The target is a bacterial Clan AA aspartic protease.

Target sequence: MGLIYADIELANAKNGSLKSMVVKALVDTGAMTLCIPEHIAIQLQLQEIDKREVTAADERRHVVPYVGPVQIKFANRTCFTGALVIGESVLLGAVPMEDMDLVISPSGQTVTVNPKSPNIPSVVVK

Starting minibinder: RLHVNLSEAEEQTQFELIAQAAEAMLRSGQFRTIEGVIDDLRNNTGMPAERFARLADFLRRRFQ

All structures and binding effects here are computed, and only experiments could confirm them.

What happens with D40W, in the binder's second helix? It is predicted to be advantageous and is carried forward. Asp40 has no lasting contact with the target, whereas tryptophan lies against the target's Thr78 and Phe80. Its broad ring probably helps by covering nonpolar surface on this strand.

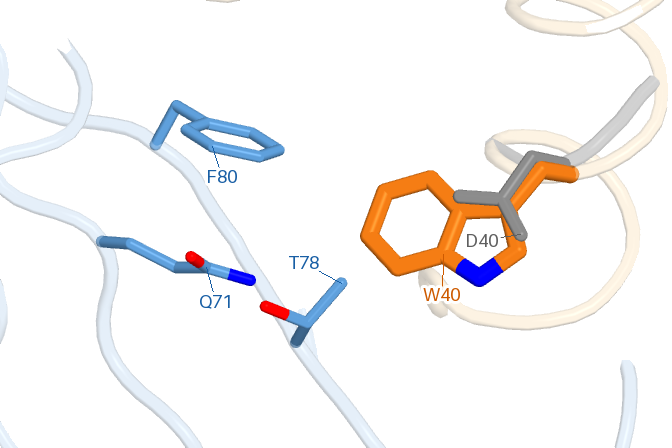
D40W near Gln71, Thr78 and Phe80, with the old side chain gray, the new one orange and target residues blue. Dashes in these pictures mark polar contacts in a single prediction; a bond that most other predictions lack is treated as absent in the text.

How does L17Y fare in the first helix? The variant is expected to be a much weaker binder than the best design so far. Leu17 touches the target's Ile49, Pro69 and Thr81. Tyrosine exchanges Pro69 for Tyr66 and Gly82 and hydrogen-bonds to target Arg52, but its rigid ring may fit poorly despite these gains. Leucine stays.

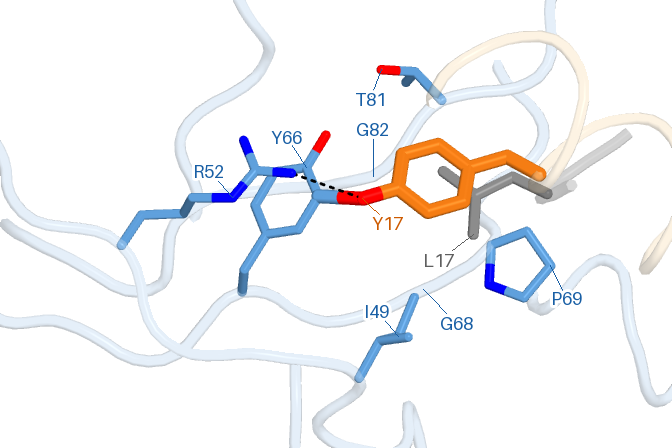
L17Y among target residues including Ile49, Arg52, Tyr66 and Pro69.

What about L17M at the same position? It is predicted to be damaging, though less so. Methionine keeps leucine's partners and adds the target's Gly68 and Gly82, so the contacts do not explain the decline. Leucine's compact, branched shape may simply fit better.

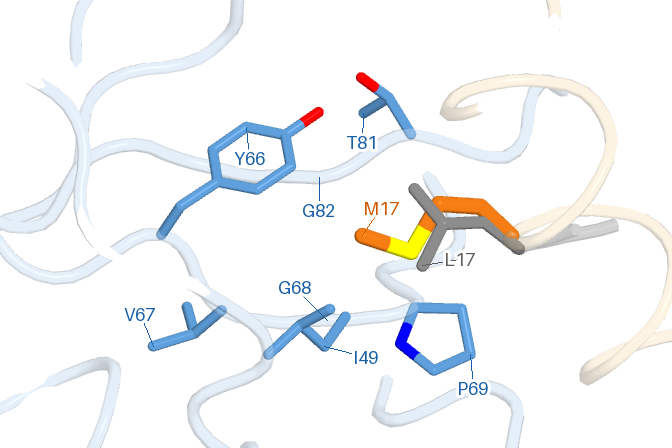
L17M beside the target's Ile49, Gly68, Pro69, Thr81 and Gly82.

What does A21V do, a turn farther along the helix? It is predicted to be tolerated, without a gain, so alanine remains. Valine keeps the contact with target Phe80 and reaches Ala13 and Pro69. Meanwhile the binder's Gln20, Ala24 and Met25 lose their target contacts, which may cancel any benefit.

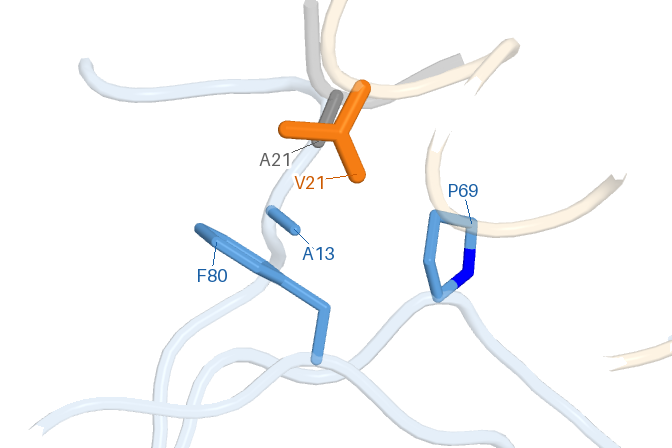
A21V with the target's Ala13, Pro69 and Phe80.

How does the second helix take N44L? The mutation is predicted to be severely damaging and is dropped. Asn44 makes a backbone-to-backbone hydrogen bond with target Thr78, while the leucine variant cannot be placed reliably on the target. Asparagine may support the local shape that this bond requires, but the cause is uncertain.

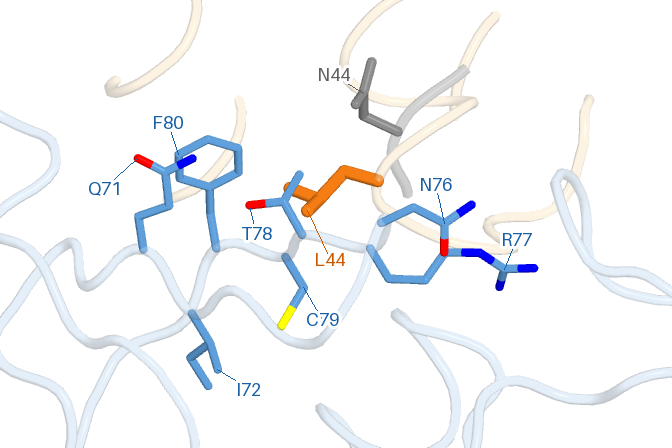
N44L overlaid on the earlier design's pose, near the target's Asn76, Arg77 and Thr78.

Does I18M, in the first helix, change anything? It is predicted to be tolerated but no better, and isoleucine stays. Both side chains rest against target Phe80, apparently a like-for-like hydrophobic exchange. The binder's Gln14 shifts its hydrogen bonding from target Asp99 to Tyr66 and Thr81.

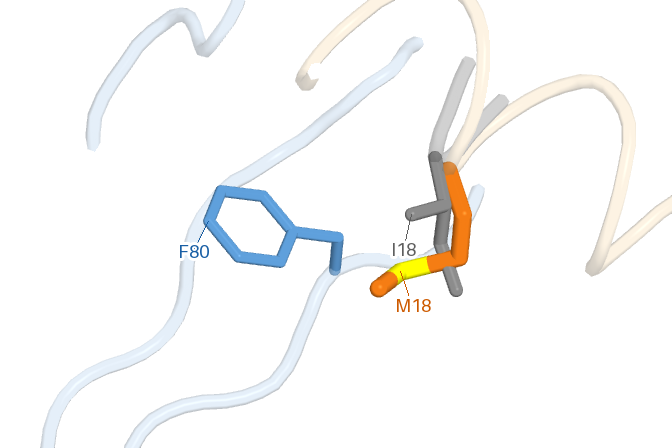
I18M next to the target's Phe80.

What follows from G46I, in the loop after the second helix? The variant is expected to be a far weaker binder. Isoleucine reaches the target's Arg77 and Asp101, but the backbone hydrogen bonds from binder Gly46 and Met47 to target Asp99 disappear, as does the salt bridge from binder Arg51 to target Glu98. Glycine, which stays, probably permits a loop shape that a branched residue resists.

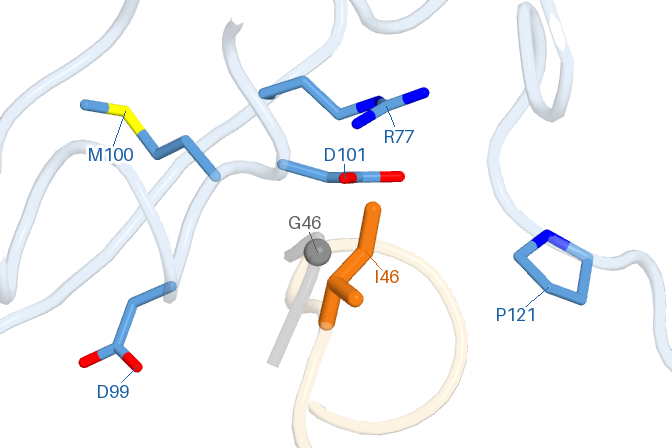
G46I near the target's Arg77, Asp99 and Asp101.

What is the effect of A21L? It is predicted to be strongly damaging and is set aside. Leucine touches target Ala13 as well as Phe80, while the binder's Gln20, Ala24 and Met25 lose contact. Valine causes those losses too, so they cannot explain the difference; the longer side chain may crowd the interface more.

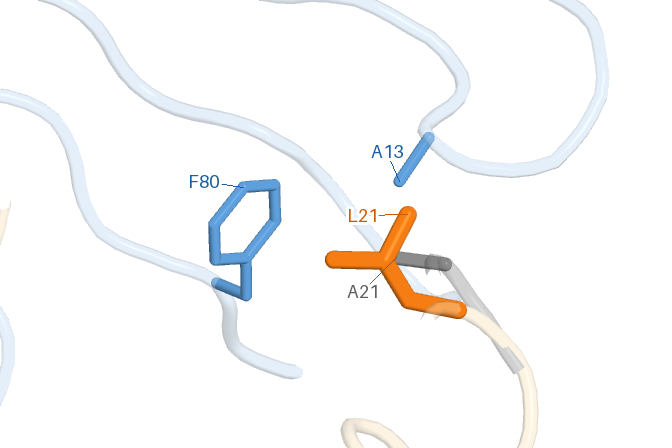
A21L with the target's Ala13 and Phe80.

How does Q14R perform in the first helix? It is predicted to be highly damaging and is not kept. Glutamine's hydrogen bond to target Asp99 becomes a salt bridge, but binder Met47 loses its backbone bond to that residue, and binder Pro48 and Arg51 part from target Glu98. The long arginine may gain its charge pair at the expense of the binder's loop.

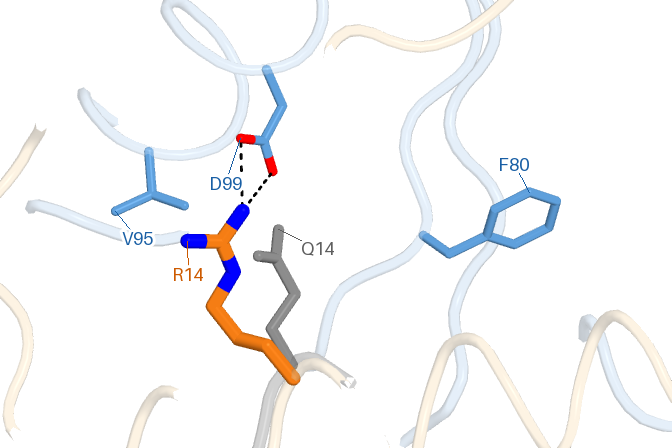
Q14R beside the target's Phe80, Val95 and Asp99.

And Q14H? This variant is expected to be a stronger binder, making D40W+Q14H the best design so far. Histidine preserves the hydrogen bond to target Asp99 and leans on Thr81, which binder Leu17 stops touching. A compact polar ring seems to add contact without disturbing the loop.

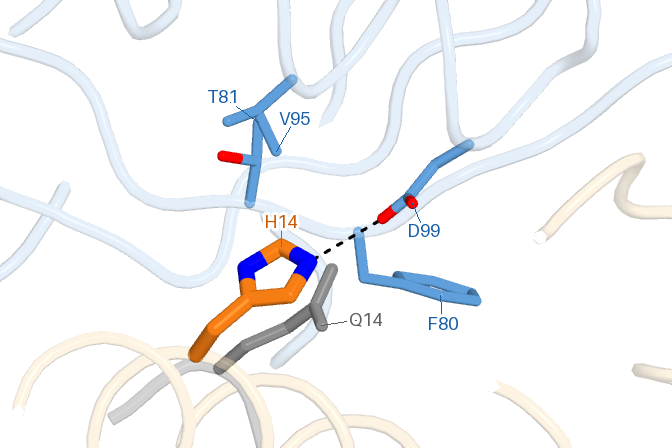
Q14H beside the target's Phe80, Thr81, Val95 and Asp99.

What does T45F bring to the binder's loop? It is predicted to be very damaging, so threonine remains. Thr45 bonds through its backbone to target Asn119; phenylalanine instead meets Cys79 and Phe80. New contacts form elsewhere, but binder Asn44 and Met47 lose their backbone bonds to target Thr78 and Asp99, suggesting that the ring pulls the loop out of position.

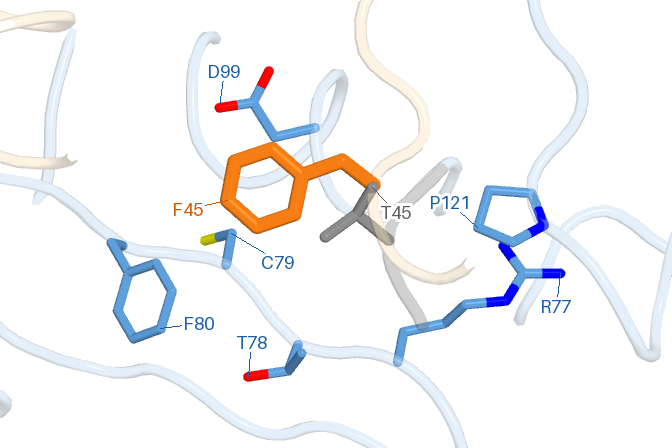
T45F near the target's Thr78, Cys79, Phe80 and Asp99.

How does V4R fare in the binder's N-terminal loop? The variant is expected to be a weaker binder and is discarded. Val4 nestles against the target's Ala94, Val95 and Glu98, with a backbone hydrogen bond to Glu98. Arginine gives these up for target Met32 and forms no salt bridge with the glutamate. The site appears to prefer a small hydrophobic group.

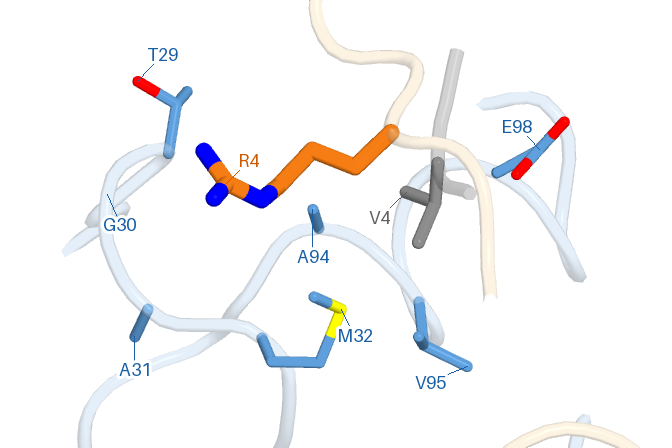
V4R with the target's Met32, Ala94, Val95 and Glu98.

What if A21Q puts a polar side chain in the first helix? It is predicted to be severely damaging, and alanine stays. Glutamine still touches target Phe80, but among other shifts, binder Ala24 leaves target Lys14 and binder Asn44 loses its backbone bond to target Thr78. Since leucine also fares badly, size is a likelier cause than polarity.

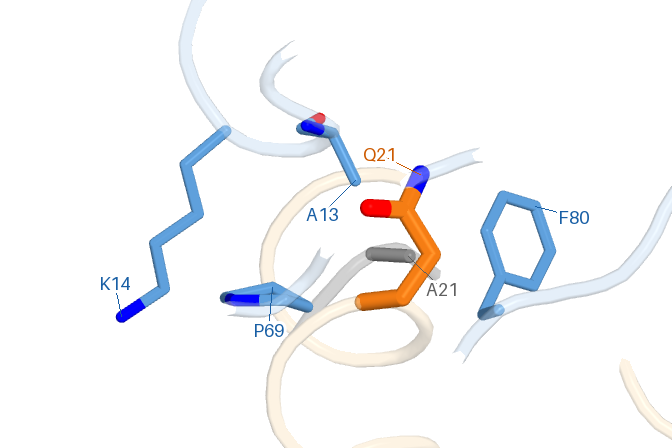
A21Q among the target's Ala13, Lys14, Pro69 and Phe80.

What comes of I18Y? It is predicted to be advantageous and joins the best design so far. Ile18 only grazes target Phe80, whereas tyrosine lies against Cys79 and Phe80 and hydrogen-bonds to Asp99 and the Phe80 backbone. Other contacts shift too, but the gain plausibly comes from combining a ring with polar bonding, which methionine does not offer.

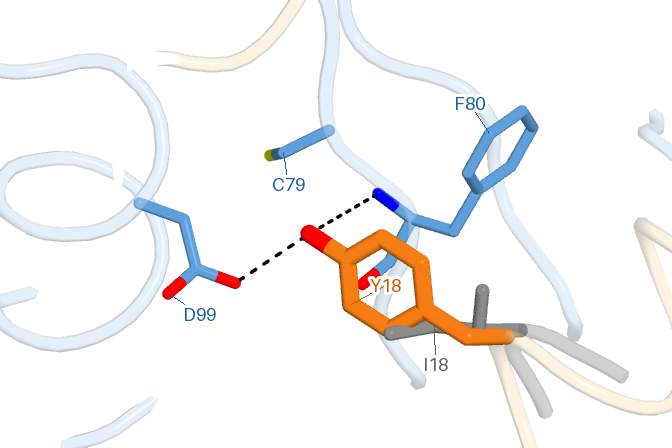
I18Y with the target's Cys79, Phe80 and Asp99.

Does V4I make a difference? It is predicted to be tolerated, with no advantage, so valine is retained. Isoleucine keeps the contacts with target Ala94 and Glu98, including the backbone bond, but loses Met32 and Val95. The preserved contacts may be the ones that matter most.

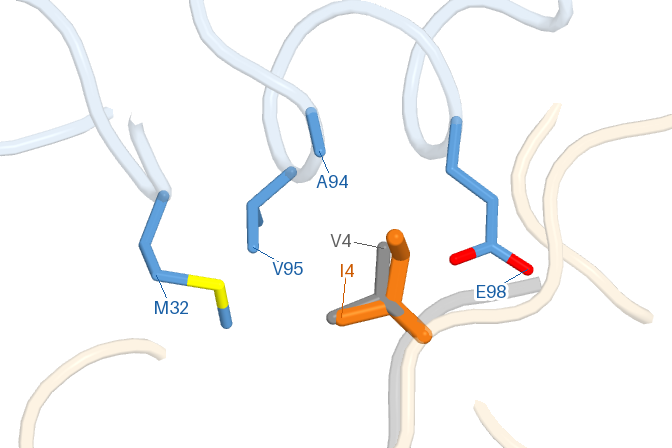
V4I beside the target's Met32, Ala94, Val95 and Glu98.

How does A21L behave with His14 and Tyr18 now in the binder? The variant is again expected to be a much weaker binder. Like alanine, leucine touches target Phe80, but binder Val4, Leu17 and Tyr18 lose target Met32, Gly82 and Cys79, respectively. This trial also suggests that extra bulk shifts how the binder sits.

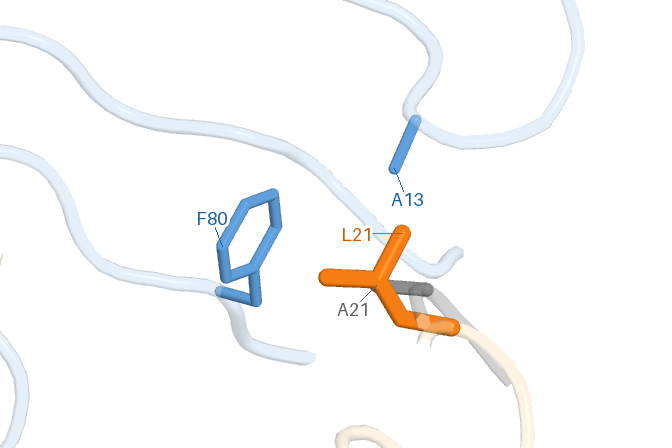
A21L next to the target's Ala13 and Phe80.

The best design overall is D40W+Q14H+I18Y. Its interface is modelled with confidence, and it is expected to be a much stronger binder than the starting design.

Final sequence: RLHVNLSEAEEQTHFELYAQAAEAMLRSGQFRTIEGVIDWLRNNTGMPAERFARLADFLRRRFQ

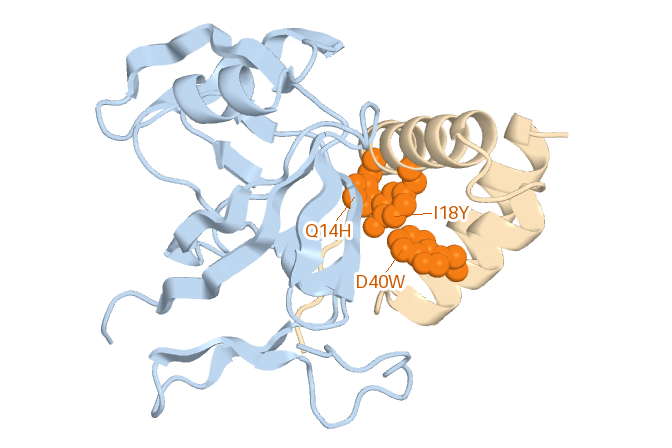
The final complex, with the target pale blue, the binder pale orange and the side chains that differ from the start as orange spheres.

The predictions favor a binder that covers the target's strand around Phe80 while hydrogen-bonding to Asp99. On the binder, that means a large aromatic residue at position 40, rings capable of hydrogen bonding at 14 and 18, leucine at 17, and small or compact hydrophobic side chains at 4 and 21. They also favor keeping the binder's Asn44, Thr45 and Gly46, whose backbones bond to the target's Thr78, Asn119 and Asp99. They disfavor bulky hydrophobic replacements in that stretch, long side chains at 21, and arginine at 4 or 14, even with acidic target residues close by.